# Designing a minibinder for a Schaalia DUF2505 protein

The target is a DUF2505 family protein from an unclassified Schaalia.

Target sequence: MDFSFTVTYPASACALVAAVLDPSFQIARLSGLSTGEPHVNVTGNRIDVTGYFAEDAFPDKVRGYLSFPLKFSYCEELENGTSNEANPHSTQCPDRIHSVLTVDAAHLRVDLTSTLSEAPSTPLPGETTPASVTRTGHGTLSVSIPFFGSTIEQKLLEHVQELVAAEEHVTTQWLTSTHSTDHHALDD

Starting binder: QLSLEDLLKMFKYILAFAFRIMLGFRFASSSSSSSSSLFKEYERIYEKIFRRFDEDFEEFEKKQ

Here is the predicted structure of the unmutated complex.
């Protein structure tokens, strides 16, 4: 079942792309969500991640309905939407993102196709404008369960925009908070 | 055999984790600040969304 989304981050497009392709970032953002270290493979502008959801990430009541180990597979592929290849002196980051996440045991698949765009900044004298990037795209939520799949898809999609807004809010607070400045060893 | 209600309860967590992975650009700090007010705000936001999800499903079942 299809949906659209828009997310704005207080970061540059290049910073997001660099984070997506960084194995250490991918492992770090899965902390507390995955059990053990996820397997990460990067090939050019493609990253593949496989792991298992941590059992303690789910409430006790829900755990009884899930079969652990519960595997997830995630891939992300980045590409230029512009003819950047025709100009070798132009250094532009990829601006198109294709993402797929699957949980085979749950018969769940989420596909995202999105584009990154930055607004031009016009700084006032003596002031710098913070970086801002908008990720706009379309997704498909698929639940391949006989008789129930479309009903589950419909019910989940009623909350998709809230989930997107929550990740935008939480990411924005993370990137702008003192929490992101506490890891001073990574800033060096 | 799982009921539709049980499946919806399972799927809300899996979907929330999917969007965290696909759209989230954040991670737990290596410092103890991960137990700070920011971490509690994350939990409160998701608990509110999940409570609304459960309420909508209960209303749907009553109309069946």
């Amino acid at each position: 079942m299809d949906f659209s989304f828009t997310v704005t981050y207080p970061a540059s497009a290049c910073a997001l792309v660099a984070a997506v392709l960084d194995p250490s970032f991918q492992i770090a953002r899965l902390s507390g969500l995955s059990t053990g270290e996820p397997h990460v493979n990067v090939t050019g502008n493609r990253i593949d991640v496989t792991g298992y959801f941590a059992e303690d990430a789910f409430p006790d009541k829900v755990r009884g309905y899930l079969s652990f180990p519960l595997k997830f597979s995630y891939c992300e592929e980045l590409e230029n939407g512009t003819s950047n290849e025709a100009n070798p002196h132009s250094t532009q980051c990829p601006d198109r993102i294709h993402s797929v996440l699957t949980v085979d045991a749950a018969h769940l698949r989420v596909d995202l196709t999105s584009t990154l765009s930055e607004a031009p900044s016009t700084p006032l004298p003596g002031e710098t404008t913070p970086a801002s990037v908008t990720r706009t795209g379309h997704g498909t939520l698929s639940v391949s369960i006989p008789f129930f799949g479309s009903t589950i898809e419909q019910k989940l999609l009623e909350h998709v925009q809230e989930l997107v807004a929550a990740e935008e809010h939480v990411t924005t607070q993370w990137l702008t908070s003192t929490h992101s400045t506490d890891h001073h060893a990574l800033d060096d | 055999q799982l009921s539709l209600e049980d499946l919806l309860k399972m799927f809300k967590y899996i979907l929330a984790f999917a969007f965290r992975i696909m759209l989230g650009f954040r991670f737990a700090s290596s410092s103890s600040s991960s137990s700070s007010s920011l971490f509690k705000e994350y939990e409160r936001i998701y608990e509110k969304i999940f409570r609304r999800f459960d309420e909508d499903f209960e209303e749907f079942e009553k109309k069946q």

All structures and outcomes here are computed predictions, and none has been checked by experiment.

## Along the first helix

The first trial is F11M/F17L. The binder's Phe11 sits among the target's Ala106, Leu108, Val143, Ile145, Ile152 and Leu156, while its Phe17 meets target Leu33, Phe53, Ala57 and Phe58. The prediction comes out level, so the starting binder remains the working design. Met11 loses only Ile145, and Leu17 keeps both phenylalanines, suggesting that other sizeable hydrophobic side chains can serve here.

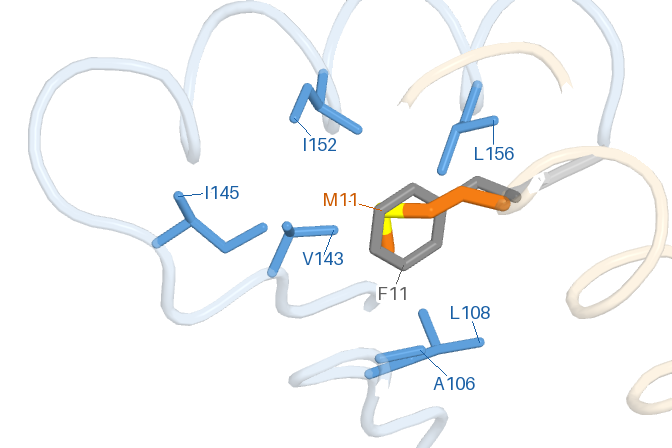
F11M among target Ala106, Leu108, Val143, Ile145, Ile152 and Leu156, with the old side chain gray, the new one orange and target residues blue. Dashes in these pictures mark polar contacts in a single prediction; a bond that most other predictions lack is treated as absent in the text.

Next comes K9W/M22T. Binder Lys9 lies near the like-charged target Lys61, and binder Met22 reaches target Tyr74, Ser99, Val100, Leu101, Val110 and Leu112. This pair comes out behind. Trp9 only grazes target Val62, while Thr22 retains Ser99, Leu112 and a backbone hydrogen bond to target Arg135. Threonine is probably too short for the pocket, though Trp9 may share the blame.

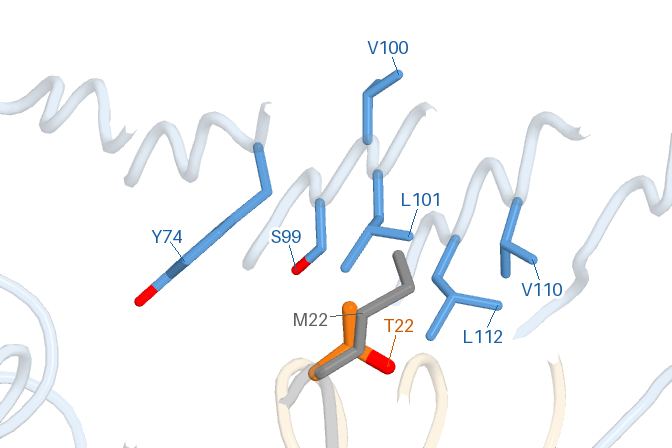
M22T beside target Tyr74, Ser99, Val100, Leu101, Val110 and Leu112.

F11E/I21P changes the binder's Phe11 again, together with Ile21, which rests against target Leu30, Leu33, Tyr74 and Leu101 and hydrogen-bonds through its backbone to target Arg29. The variant falls far behind, and the prediction cannot place it reliably on the target. Either substitution could be responsible: glutamate brings charge to a hydrophobic pocket, and proline tends to disrupt a helix.

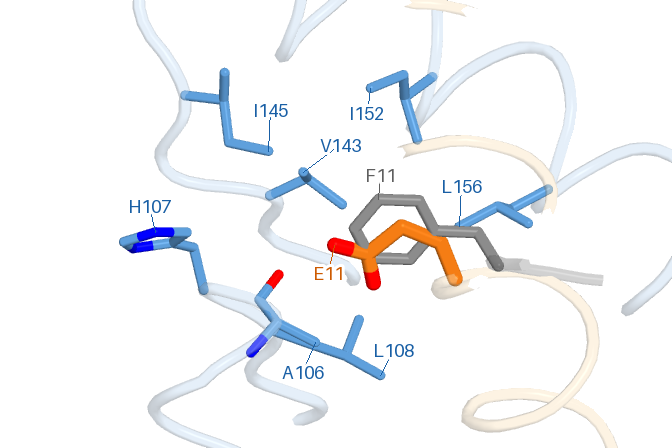
F11E with target Ala106, His107, Leu108, Val143, Ile145, Ile152 and Leu156.

## The connecting loop and the edges of the interface

In F25L/S34K, the binder's loop residue Phe25 starts against the target's Tyr9, Leu16, Val20 and Phe25, while binder Ser34 just brushes target His179. The pair comes out ahead in the prediction and becomes the working design. Leu25 gives up Val20 but keeps the other partners and a backbone hydrogen bond to target Thr171. Lys34 hardly engages the target. Binder Arg20 gains a backbone hydrogen bond to target Arg29, so the smaller leucine may let this region settle, though neither substitution is tested alone.

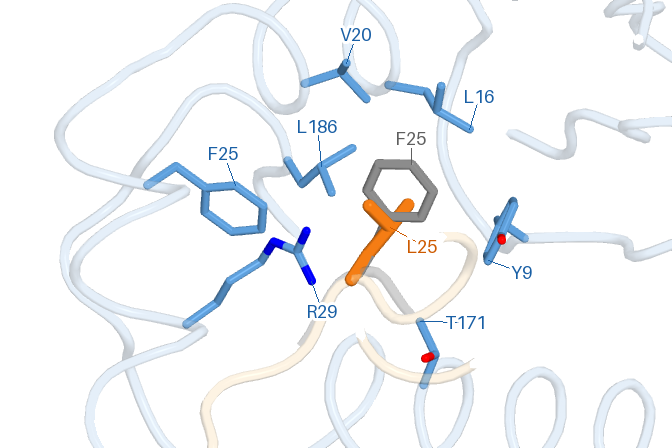
F25L near target Tyr9, Leu16, Val20, Phe25, Arg29 and Thr171.

D6E/A28G alters binder Asp6, which leans on target Tyr65, and binder Ala28, which touches target Gly32 and shares a backbone hydrogen bond with target Arg29. The prediction puts this variant ahead, and both substitutions are carried forward. Glu6 stays on Tyr65, while Gly28 only skims target Arg29 and Ser31. Glutamate suits helices better than aspartate, and glycine might ease the loop's turn, but the contacts offer no clear explanation.

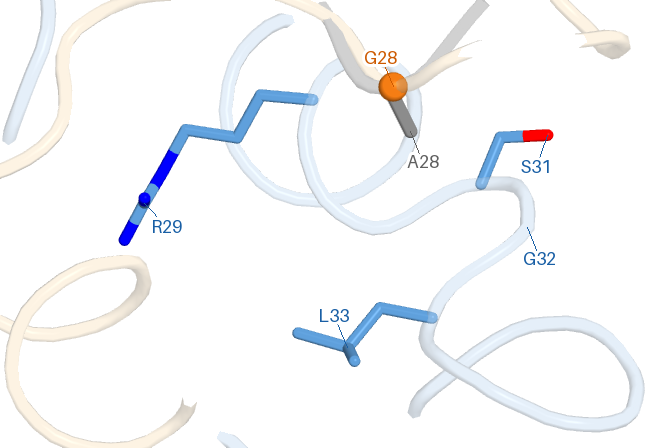
A28G next to target Arg29, Ser31, Gly32 and Leu33.

E6Y replaces the new binder glutamate, still lying against target Tyr65. The result is about even, and Glu6 stays. Tyr6 keeps that contact, reaches target Lys61 and hydrogen-bonds to its backbone, while binder Leu7 loses target Ile145. Extra contacts at this edge apparently add little overall.

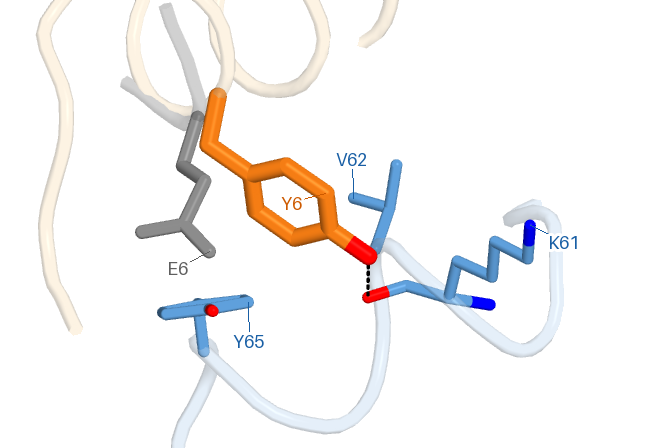
E6Y alongside target Lys61, Val62 and Tyr65.

## Across both helices

I45V/R52H changes the second helix, where binder Ile45 lightly touches target Ala166, His169 and Val170, and binder Arg52 forms a salt bridge with target Glu162. Neither version pulls ahead, so the working design stands. Val45 settles against Ala166, and His52 hydrogen-bonds to Glu162 and contacts target His159. Those interactions may make up for the lost salt bridge.

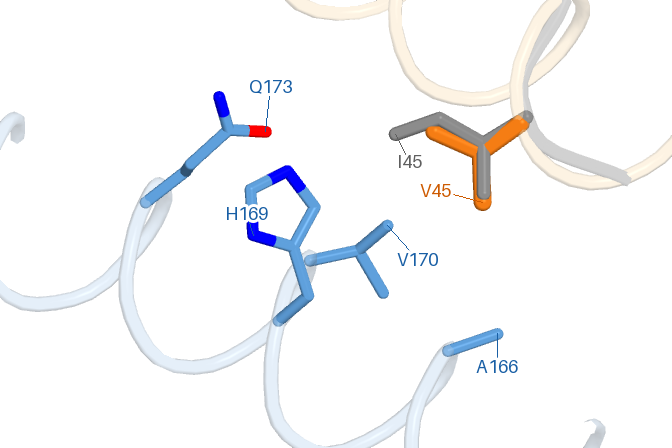
I45V facing target Ala166, His169, Val170 and Gln173.

The next trial combines Y13I/R26G/S31K. Binder Tyr13 covers target Phe58, Pro59 and Val62. Binder Arg26 makes a salt bridge with target Glu167 and lies along Val170, Thr171 and Trp174, while the binder's Ser31 has no lasting partner. The combination comes out behind. Ile13 loses Val62, Gly26 barely reaches the target, and Lys31 finds no stable contact. Removing arginine's charge and long side chain is a plausible cause, though it is not isolated.

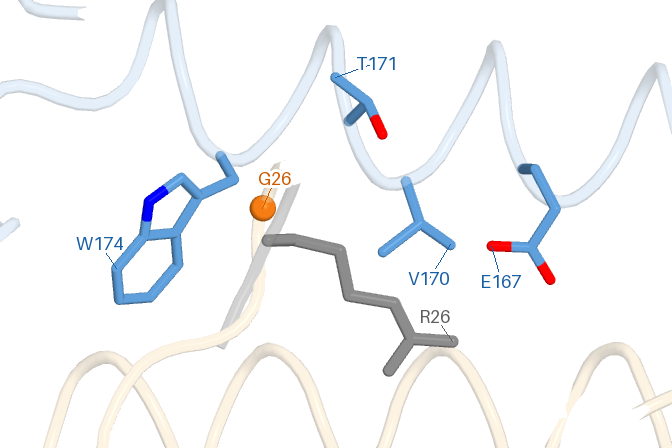
R26G with target Glu167, Val170, Thr171 and Trp174.

F11V/A16G/F39V shrinks three binder residues: Phe11 in its hydrophobic pocket, Ala16 at the fringe of target Leu163, and Phe39 against target Trp174. In the prediction, this design lands far behind. Val11 holds only target Leu156, Val39 loses its hold on Trp174, and Gly16 remains marginal. An underfilled pocket, lost aromatic contact and glycine's weakening of the helix could all contribute.

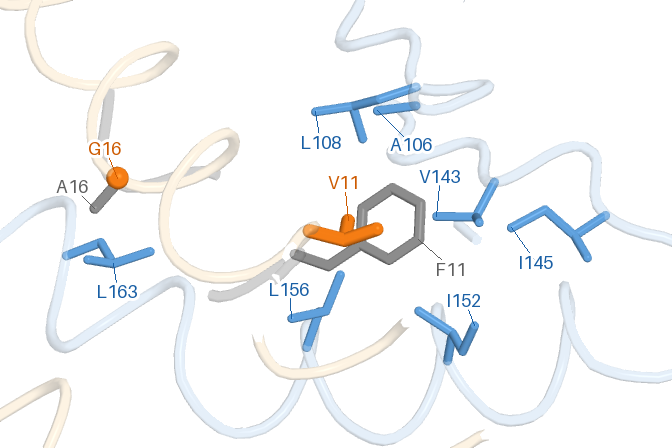
F11V and A16G with target Ala106, Leu108, Val143, Ile145, Ile152, Leu156 and Leu163.

M22K/L23Y changes the end of the first helix. Binder Met22 fills its pocket around target Leu101 and Val110, and binder Leu23 contacts target Leu112, Arg135 and Val164, with a backbone hydrogen bond to target Tyr9. The variant comes out far behind, with no dependable binding arrangement predicted. Lysine would put charge in a largely hydrophobic space, and tyrosine may be too bulky next door.

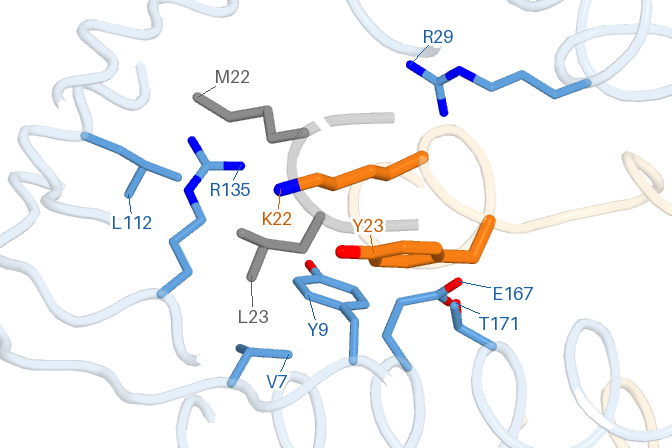
M22K/L23Y laid onto the earlier design's pose, with target Val7, Tyr9, Arg29, Leu112, Arg135, Glu167 and Thr171.

F53M acts on a second-helix residue of the binder that meets target Leu156, His159 and Leu163. This single substitution comes out far ahead and joins the working design. Met53 keeps His159 and Leu163 but loses Leu156. Elsewhere, binder Glu6 gains a hydrogen bond to target Tyr65, and binder Ile21 regains target Leu30. A flexible chain may fit against the target helix more easily than a rigid ring, although the contacts alone do not explain so large a gain.

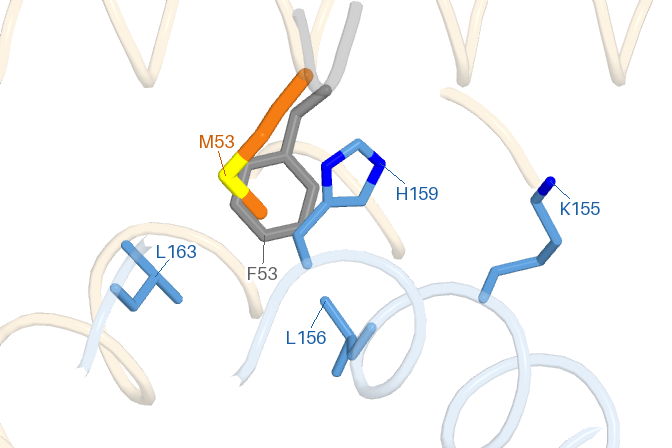
F53M against target Lys155, Leu156, His159 and Leu163.

R20K swaps a binder arginine that hydrogen-bonds to the backbone of target Ser31 and touches target Leu33 and Glu167. The prediction barely moves, and Arg20 is retained. Lys20 keeps only Leu33, suggesting that the hydrogen bond is dispensable, at least with another long, positive side chain in place.

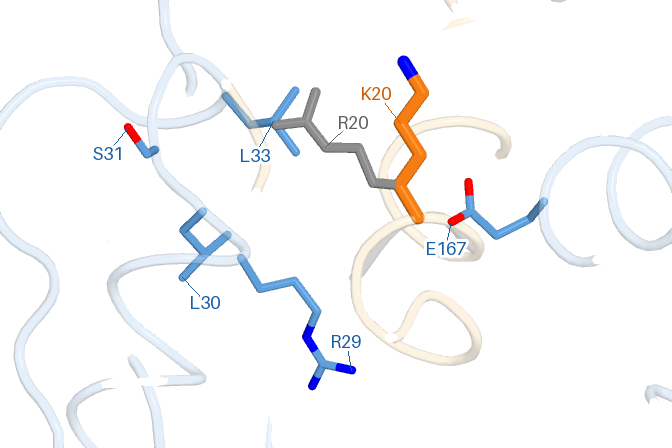
R20K near target Arg29, Leu30, Ser31, Leu33 and Glu167.

I45L revisits binder Ile45, which loosely borders target Ala166, His169, Val170 and Gln173. It comes out level, leaving the working design unchanged. Leu45 rests on Ala166 as valine did, so the exact hydrophobic shape seems to matter little here.

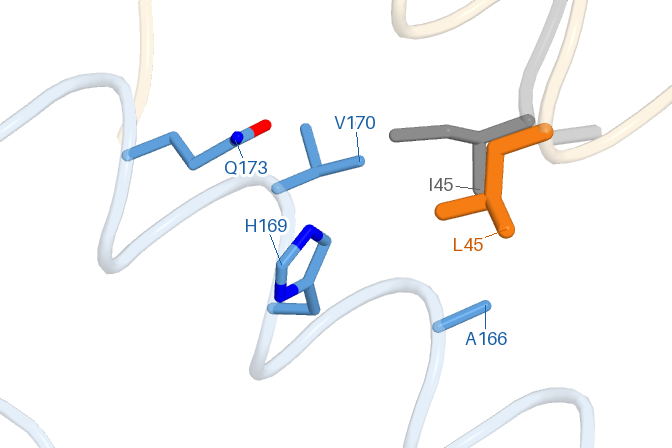
I45L beside target Ala166, His169, Val170 and Gln173.

## The first helix and its flanking loops

L2P/F19I/F27P replaces binder Leu2 on target Tyr65, binder Phe19 against target Phe3, Val160, Leu163 and Val164, and binder Phe27 against target Phe25, Ala28 and Trp174. The trio comes out ahead in the prediction and is carried forward. Pro2 keeps Tyr65, Ile19 keeps Leu163 and Val164, and Pro27 keeps Trp174. Binder Leu15 also recovers target Leu156. The prolines may steady their loops, or isoleucine may relieve crowding, but the effects cannot be separated.

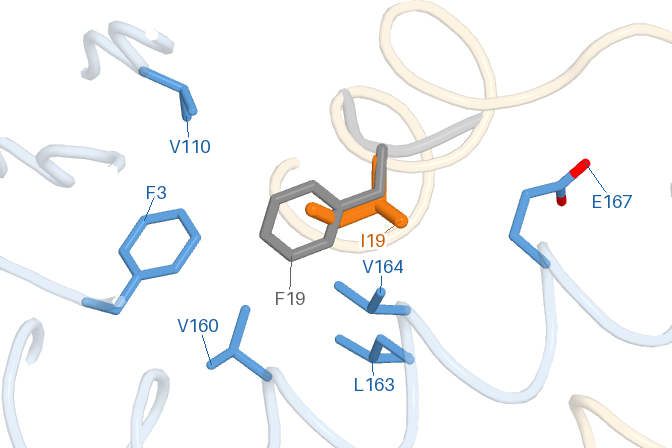
F19I among target Phe3, Val110, Val160, Leu163, Val164 and Glu167.

With L4I/L15F, the residues changed are binder Leu4, on target Phe148 and Ile152, and binder Leu15, on target Leu156 and Leu163. The two designs come out about even, so both leucines stay. Ile4 trades Ile152 for target Thr151, while Phe15 adds target Val110, Leu141, Leu157 and Val160. There appears to be room for a ring, but the broader contact brings no net gain in this pairing.

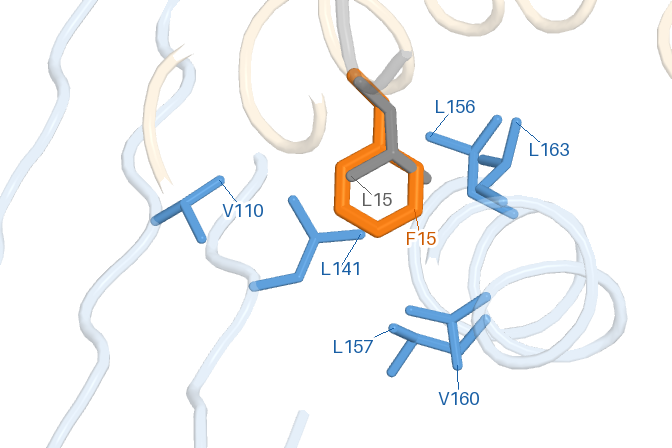
L15F surrounded by target Val110, Leu141, Leu156, Leu157, Val160 and Leu163.

G28F replaces the binder's loop glycine, which now shares a backbone hydrogen bond with target Ala28. The prediction is essentially unchanged, and Gly28 stays. Phe28 bonds to the backbone of target Arg29 instead and lies over target Leu30, Gly32 and Leu33. Binder Arg20 loses Leu33, and binder Ser29 loses target Ser31, which may offset those gains.

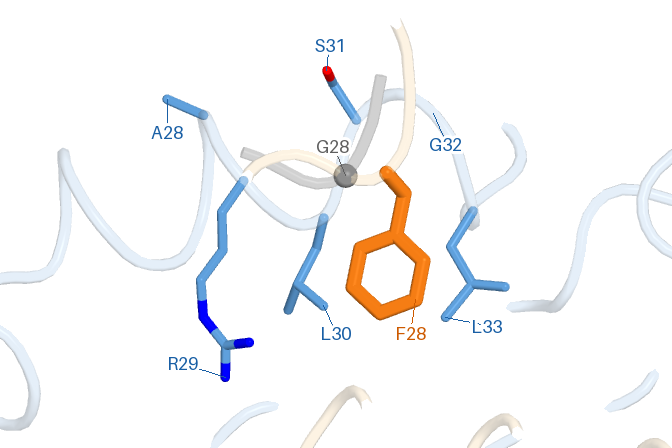
G28F along target Ala28, Arg29, Leu30, Ser31, Gly32 and Leu33.

## The whole interface

The best design carries L2P/D6E/F19I/F25L/F27P/A28G/S34K/F53M. It comes out far ahead of the starting binder, with a confidently predicted interface.

Final binder: QPSLEELLKMFKYILAFAIRIMLGLRPGSSSSSKSSSLFKEYERIYEKIFRRMDEDFEEFEKKQ

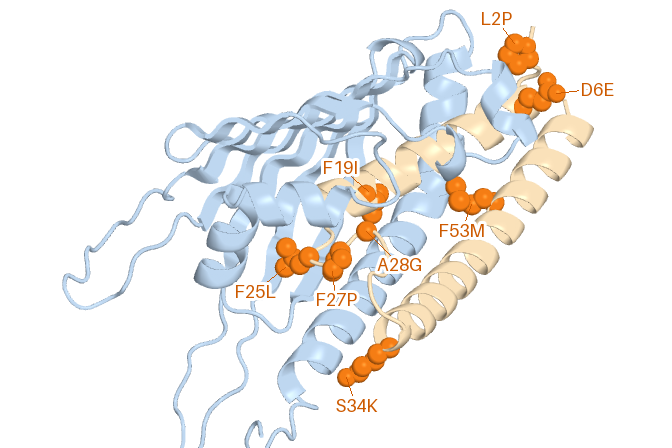
The final complex, with the target pale blue, the binder pale orange and side chains that differ from the start shown as orange spheres.

The predictions favor a hydrophobic first helix that fills the target's pockets. Binder position 11 suits phenylalanine or methionine, reaching target Leu108, Val143, Ile152 and Leu156. Binder Ile21, Met22 and Leu23 cover the region around target Tyr74, Leu101 and Leu112 and make backbone hydrogen bonds to target Arg29, Arg135 and Tyr9. In the loop, the favored design has Leu25 against target Tyr9 and Leu16, and Arg26 paired with target Glu167. On the second helix, it places Phe39 on target Trp174 and Met53 against target His159 and Leu163, where methionine is strongly preferred to phenylalanine.

Binder positions 6, 20, 28 and 45 accept some variation, and added bulk does not reliably help. The combinations that fall behind suggest avoiding charged or short side chains at 11 and 22, proline at 21, tyrosine at 23 and glycine at 26, though none of these is tested alone.